# Designing a minibinder for a LuxR family regulator

The target is a regulatory LuxR family protein from Solirubrobacter.

Target sequence: MVHDWPERHASSPAELQARLAAERAEAPFLELRDGDGVQQIVPLEAQLTVGRSPSAGLALPWDAQVSRSHTSIECLDGVWTVLDDGRSTNGTFVNEERVAGRRTLRHLDVIRVGATRLRFHDPSEAGQDSKLTEVAGNVAIPTLTPAQLRVLGALCRPADGPASNEEIADELTVSIDTVKTHMRALFDAFDLQSSAPYRKRFELVKKAVDAGLVSPPR

Starting binder: SEEEKELFKDLVYISLFMKMNGLISEEVFDFIMGNLLEWNKELKKEYGFEFDMEDLSYREALKAVRRRLR

Co-folded model of the target and the binder:
């Protein structure tokens, strides 16, 4: 086991397309996996209560560590926040920092309640205030073709590190040259062309995991 | 030579193994791999040897370590 290999989230090609489609709608949403490991995309309109109770706006009945009325996610004057003013037993965390009262949410923040993680998406924020910063080095998540998504999924499938081009080609029943073409497109899409050749593959997997694009093997 | 090509591949994968297991620093890894990049160019020029430094896998690194430890 390698120390720097990030733990991966499962995303099938269909799950990736659904999340990318939600991002293109340019409205905020939550991304999570339910108790059966199935991806859920939860649109956010103004307020969403989160709890184990069936009457919560987002019900998490599988998670015994979640309070019946645990926390709420609210939009106040265009600012999304999570609120936990002591109603939860085990606390609410944003990027592993405990929330005391109300906490502002930023695009791709991870909210943890009990053992369940909710990734907050605000696609309008992703493109708006960072255009100079993103030009200067931040990686935007591109629109990927279905073929590129399949290659990325196969690349990230082994638990012990990125798959080789041969392994990807075998899994997808395509030539190694086809895999190389898609890999170069993926390196370009994630702004890895200037990285050292021996680092590109590992950095691509890390970026895919950080963006929630990675699917574990079935 | 065939021995030279195999030594090159072993050094790439053993270095990757050491970096991924925390046995060498990022800086030492980059130094070693930079020199191996230059050697790869010479092996391609001299022998037509094709090794894709963008296609490294940890499974191959494990195989290389196991071969040398036996």
């Amino acid at each position: 086991m390698v120390h720097d290999w990030p733990e991966r989230h499962a995303s099938s090609p269909a799950e990736l397309q659904a999340r990318l489609a939600a991002e293109r709608a340019e409205a905020p949403f939550l991304e999570l996996r339910d108790g059966d490991g199935v991806q859920q995309i939860v649109p956010l309109e103004a307020q969403l209560t989160v709890g184990r109770s069936p009457s919560a706006g987002l019900a998490l009945p599988w998670d015994a560590q979640v309070s019946r009325s645990h926390t709420s996610i609210e939009c106040l004057d265009g600012v999304w926040t999570v609120l936990d003013d002591g109603r939860s037993t085990n606390g609410t965390f944003v990027n592993e920092e405990r929330v005391a009262g109300r906490r502002t949410l930023r695009h791709l923040d991870v909210i943890r309640v009990g053992a369940t993680r909710l990734r907050f998406h605000d696609p309008s924020e992703a493109g708006q205030d960072s255009k100079l910063t993103e030009v200067a080095g931040n990686v935007a998540i591109p629109t990927l073709t279905p073929a590129q998504l399949r290659v990325l999924g196969a690349l990230c499938r082994p638990a012990d590190g990125p798959a080789s081009n041969e392994e990807i080609a075998d899994e997808l029943t395509v030539s190694i040259d086809t895999v190389k073409t898609h890999m170069r497109a993926l390196f370009d899409a994630f702004d890895l062309q200037s990285s050292a050749p021996y680092r590109k593959r590992f950095e691509l997997v890390k970026k895919a995991v950080d963006a929630g694009l990675v699917s574990p093997p079935r | 030579s065939e021995e030279e090509k195999e030594l090159f591949k072993d050094l790439v994968y053993i270095s990757l193994f050491m970096k991924m297991n925390g046995l060498i620093s990022e800086e030492v890894f980059d130094f070693i791999m930079g020199n191996l990049l230059e050697w790869n160019k010479e092996l391609k020029k001299e022998y037509g040897f094709e090794f894709d430094m963008e296609d490294l896998s940890y499974r191959e690194a494990l195989k290389a370590v196991r071969r040398r430890l036996r």

Every structure and every effect on binding described here is a computational prediction, not a measurement.

## 1. Positions 19, 54 and 57

This candidate carries K to R at position 19, E to F at position 54 and S to K at position 57, and is predicted to bind far worse than the starting design. No reliable pose emerges. The binder's loop residue E54 originally packs against the target's F187, P197 and K200 and forms a salt bridge with K200. Phenylalanine cannot supply that charge, a plausible cost, though the other substitutions may contribute.

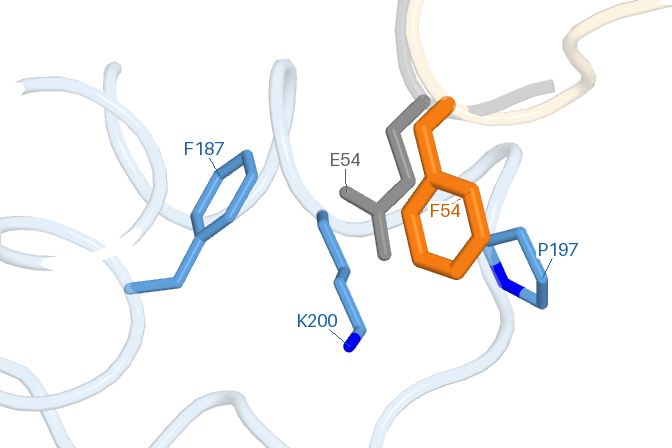
E to F at position 54 beside target F187, P197 and K200, with the old side chain gray, the new one orange and the target's residues blue. Only one of the repeated predictions is pictured each time, with dashes for its possible hydrogen bonds; the text follows the consensus of the predictions, so the two can differ.

## 2. Positions 19 and 57

Given K to V at position 19 and S to T at position 57, the starting design is predicted to bind better. In the first helix, valine gives up lysine's salt bridge with target D4, but also removes a positive charge near target R199, which may relieve repulsion. Threonine in the loop packs against target S164, as serine does. Either could be responsible, and both enter the running best.

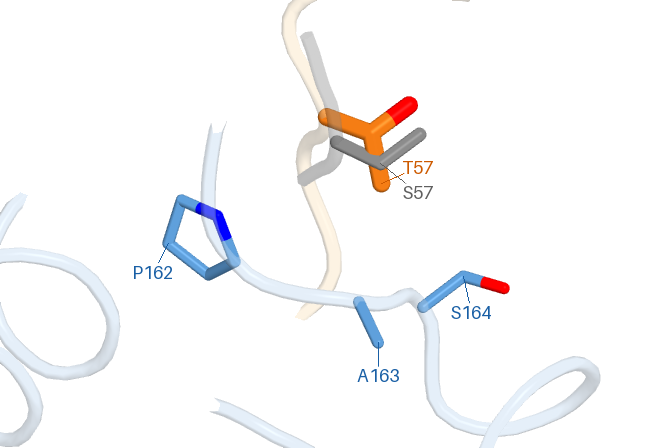
S to T at position 57, near target P162, A163 and S164.

## 3. Positions 29, 33 and 57

The variant with F to Q at position 29, M to I at position 33 and T to D at position 57 is predicted to bind far worse than the running best. In the second helix, Q29 and I33 still touch target Y198, and Q29 hydrogen bonds to target R199. But the binder's L37 loses its packing on target P197 and Y198, and D57 leaves target S164 to graze P162. The new hydrogen bond seems a poor trade for that packing.

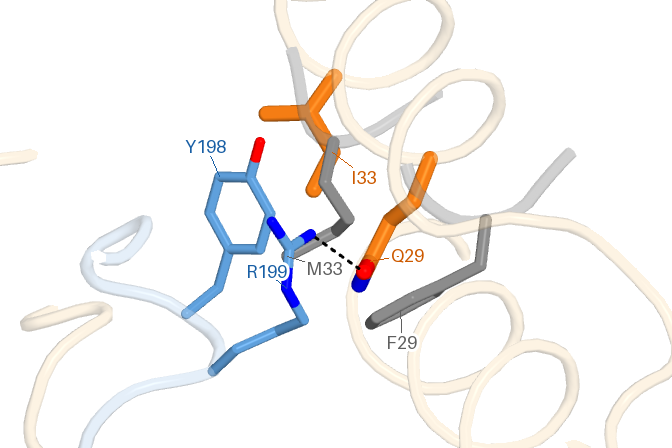
F to Q at position 29 and M to I at position 33, with target Y198 and R199.

## 4. Positions 53 and 58

Here the binder carries M to D at position 53 and Y to Q at position 58, and is expected to fall far short of the running best. Its placement becomes uncertain. Beforehand, M53 in the loop makes a backbone hydrogen bond with target Y198, while Y58 in the third helix only brushes target D160. Aspartate keeps the backbone groups, so the trouble may be its charge beside a largely nonpolar patch, or the loss of the ring at 58.

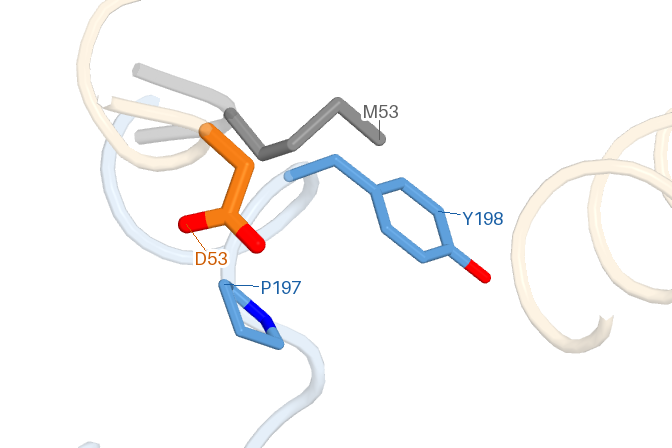
M to D at position 53, beside target P197 and Y198.

## 5. Positions 30 and 37

If the running best is given D to T at position 30 and L to F at position 37, it is expected to bind far worse. No dependable complex is found. On the second helix, D30 normally hydrogen bonds to target Y198 and pairs with target R199, while L37 rests on target P197 and Y198. Threonine cannot form the salt bridge, and phenylalanine may be too bulky for leucine's place.

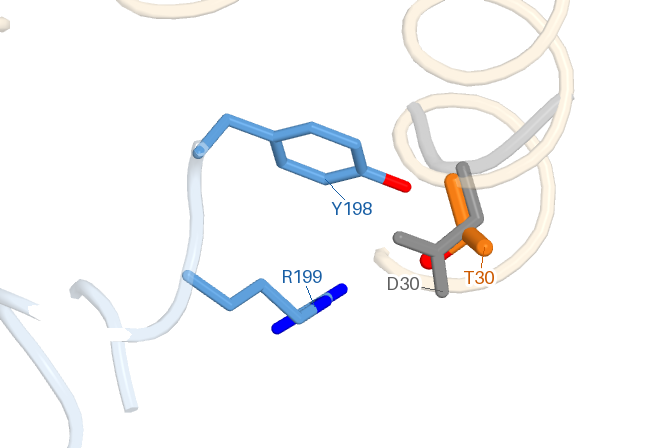
D to T at position 30 near target Y198 and R199, with the variant laid onto the earlier pose.

## 6. Positions 56 and 57

The variant with L to M at position 56 and T to Y at position 57 has far weaker predicted binding than the running best. Both loop positions keep their target partners, Y198 and S164 respectively. The binder's nearby M53 swaps its backbone hydrogen bond to Y198 for packing on target P197 and Y198. These modest shifts do not explain so large a drop.

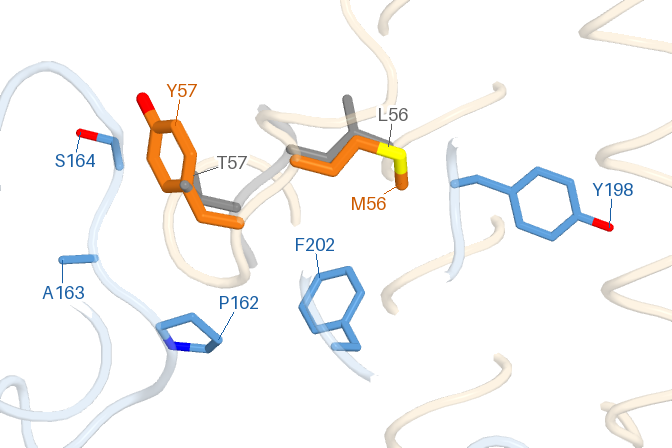
T to Y at position 57 and L to M at position 56, with target P162, A163, S164, Y198 and F202.

## 7. Positions 29 and 53

This candidate carries F to Y at position 29 and M to F at position 53, and is predicted to outperform the running best. Y29 keeps an aromatic ring against target Y198. F53 packs on target P197 and Y198 in place of methionine's backbone hydrogen bond, while the binder's D55 loses a hydrogen bond to target N165. Aromatic rings stack well on proline and tyrosine, which may outweigh those losses. Both substitutions carry forward, their separate effects unknown.

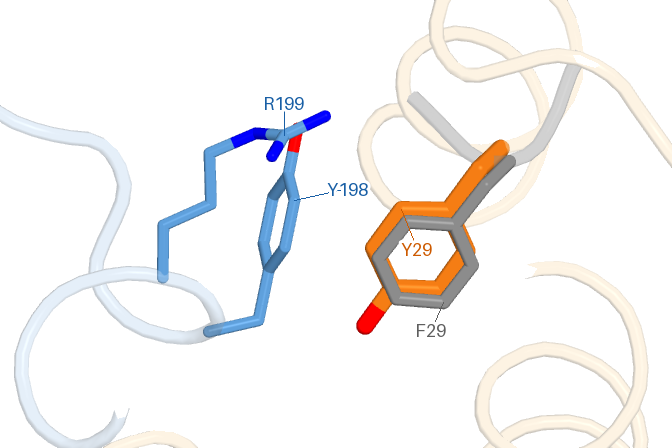
F to Y at position 29, beside target Y198 and R199.

## 8. Positions 28, 34 and 60

With V to E at position 28, G to N at position 34 and E to K at position 60, the binder is expected to bind better than the running best. None of the original residues touches the target consistently. Now N34 reaches from the second helix to hydrogen bond with target Y198, K60 in the third helix skims target S164, and E28 stays clear. The hydrogen bond is an appealing explanation, but it is not tested alone. All three are kept.

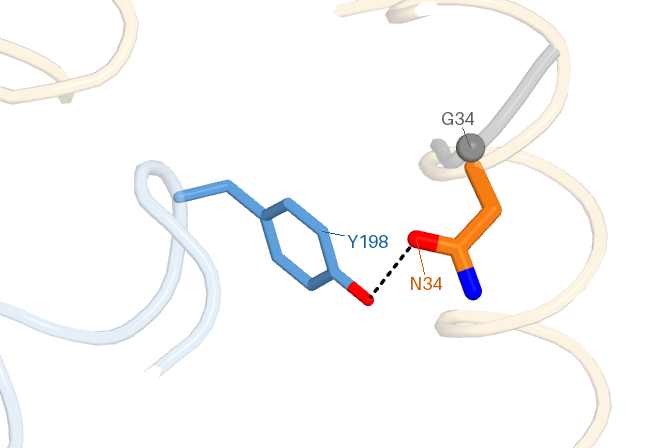
G to N at position 34, next to target Y198.

## 9. Positions 53 and 56

The variant with F to L at position 53 and L to R at position 56 is computed to bind far worse than the running best. It has no convincing pose. In the running best, both loop residues pack on target Y198, and F53 also covers P197. Leucine offers less surface than the ring, and arginine brings positive charge toward a region already holding target R199 and R201.

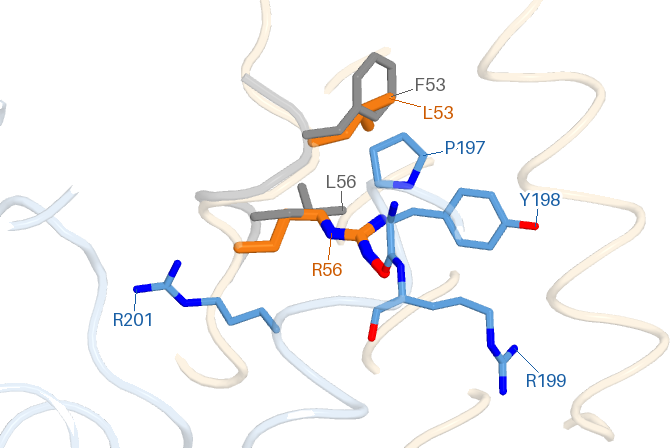
L to R at position 56 and F to L at position 53, with target P197, Y198, R199 and R201.

## 10. Positions 26, 34 and 52

Here the binder carries E to M at position 26, N to Y at position 34 and D to F at position 52, and is predicted to underperform the running best by a wide margin. Where it sits is unclear. Methionine cannot replace E26's salt bridge with target R199, tyrosine may be too large to mimic N34's hydrogen bond to target Y198, and phenylalanine removes an acid lying lightly against target N165 and K180.

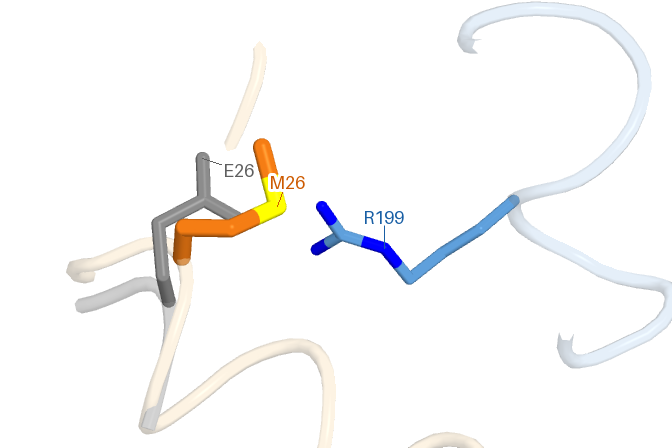
E to M at position 26, near target R199.

## 11. Positions 29 and 33

If the binder is given Y to D at position 29 and M to E at position 33, it is predicted to bind far worse than the running best. The prediction settles on no clear arrangement. Both original residues pack on target Y198, and Y29 by now also lies against target R199. Even with that arginine nearby, acids appear to be poor replacements for the second helix's nonpolar surface.

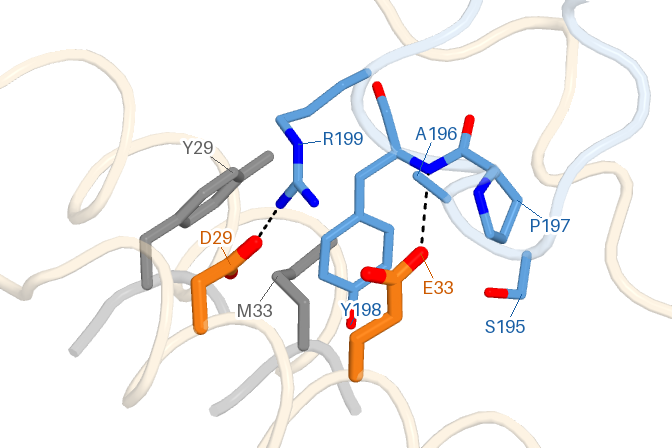
M to E at position 33 and Y to D at position 29, along target residues S195 to R199.

## 12. Positions 54, 56 and 59

The variant with E to K at position 54, L to A at position 56 and R to N at position 59 is expected to bind far worse than the running best. No trustworthy pose remains. Lysine reverses the charge facing target K200, alanine shortens a side chain that rests on target Y198, and asparagine cannot make R59's salt bridges from the third helix to target D160 and E167. Any of these could be costly.

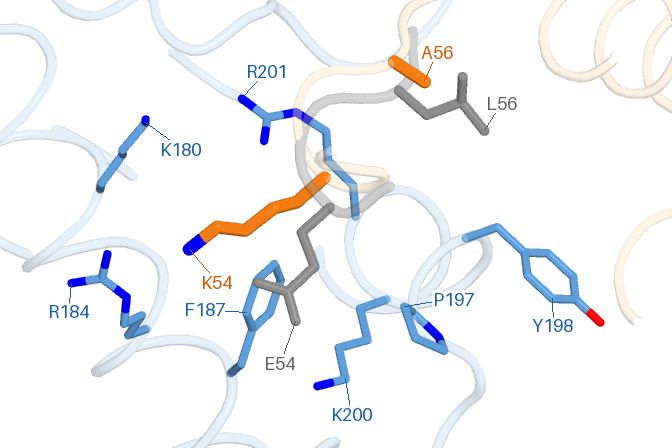
E to K at position 54 and L to A at position 56, laid onto the earlier pose near target F187, P197, Y198, K200 and R201.

## 13. Position 66

This candidate carries only R to E at position 66, and is predicted to bind better than the running best. Neither residue at this third-helix position makes a lasting target contact. Elsewhere, the binder's D52 gains a salt bridge with target K180, L56 packs on target F202 and Y58 on target P13, while R59 stops packing on target D160. The effect seems indirect, perhaps because a more negative binder suits this arginine- and lysine-rich site. E66 joins the running best.

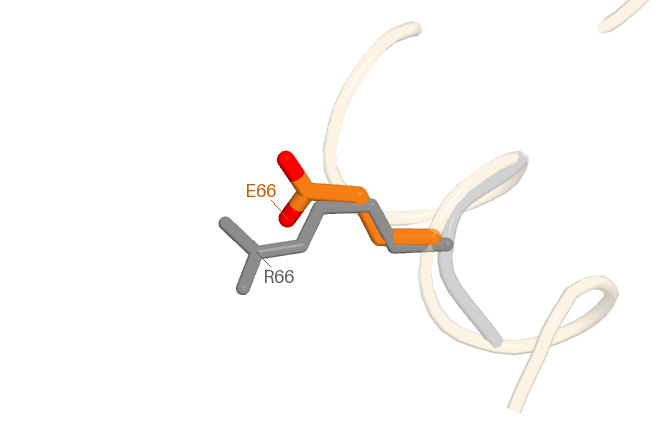
R to E at position 66, with the old binder laid onto the new pose and no target residue close enough to draw.

## 14. Positions 26, 33 and 34

Given E to R at position 26, M to L at position 33 and N to M at position 34, the running best is computed to bind far worse. Its pose becomes unreliable. Arginine would face target R199 with a like charge where E26 forms a salt bridge. Against target Y198, branched leucine changes the shape of the packing, and methionine lacks N34's hydrogen-bonding amide.

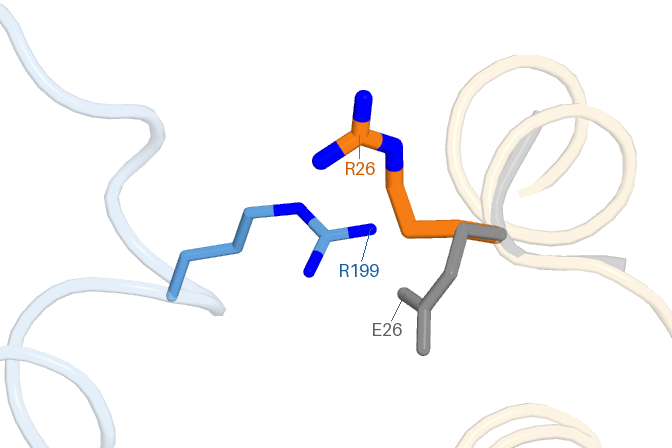
E to R at position 26 near target R199, with the variant laid onto the earlier pose.

## 15. Positions 34, 54 and 55

The variant with N to V at position 34, E to W at position 54 and D to S at position 55 is predicted to bind far worse than the running best. It cannot be placed with confidence. Valine cannot hydrogen bond to target Y198, and the loop loses the acids that pair with target K200 and R201. D55 also hydrogen bonds to the backbone of target N165, which the shorter serine may not reach.

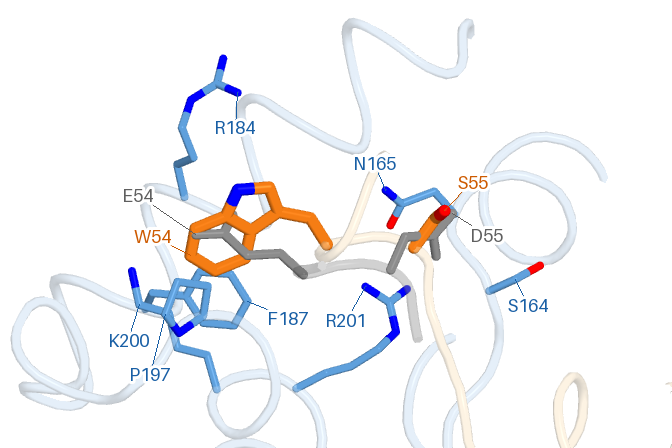
E to W at position 54 and D to S at position 55, laid onto the earlier pose near target N165, F187, P197, K200 and R201.

## What this target wants

The best design is candidate 13, which combines the substitutions from candidates 2, 7, 8 and 13. It has a confidently modelled interface and is predicted to bind far better than the start.

Final binder: SEEEKELFKDLVYISLFMVMNGLISEEEYDFIMNNLLEWNKELKKEYGFEFDFEDLTYRKALKAVERRLR

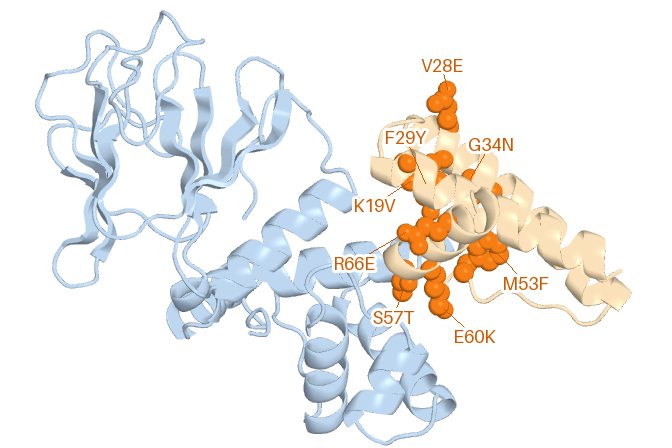
The final complex, with the target pale blue, the binder pale orange and the side chains that differ from the start as orange spheres.

The predictions favor a binder that surrounds target Y198 and its neighbor P197. That means aromatic rings at binder positions 29 and 53, methionine at 33 and leucine at 37 and 56, with D30 and N34 supplying hydrogen bonds. The binder's L16, L56 and Y58 cover target F202, and a small threonine at 57 rests on target S164.

Around this core, the predictions favor complementary charges: binder E26 and D30 for target R199, D52 for K180, E54 for K200 and D55 for R201. The binder's R59 meets the target's acidic D160 and E167. Away from the interface, glutamate is preferred to arginine at 66, the only substitution tested alone.

The other preferences are inferred from combined substitutions. They argue against removing or reversing the interface acids, putting charges into the packing around target Y198, and placing a bulky or charged residue at binder position 57.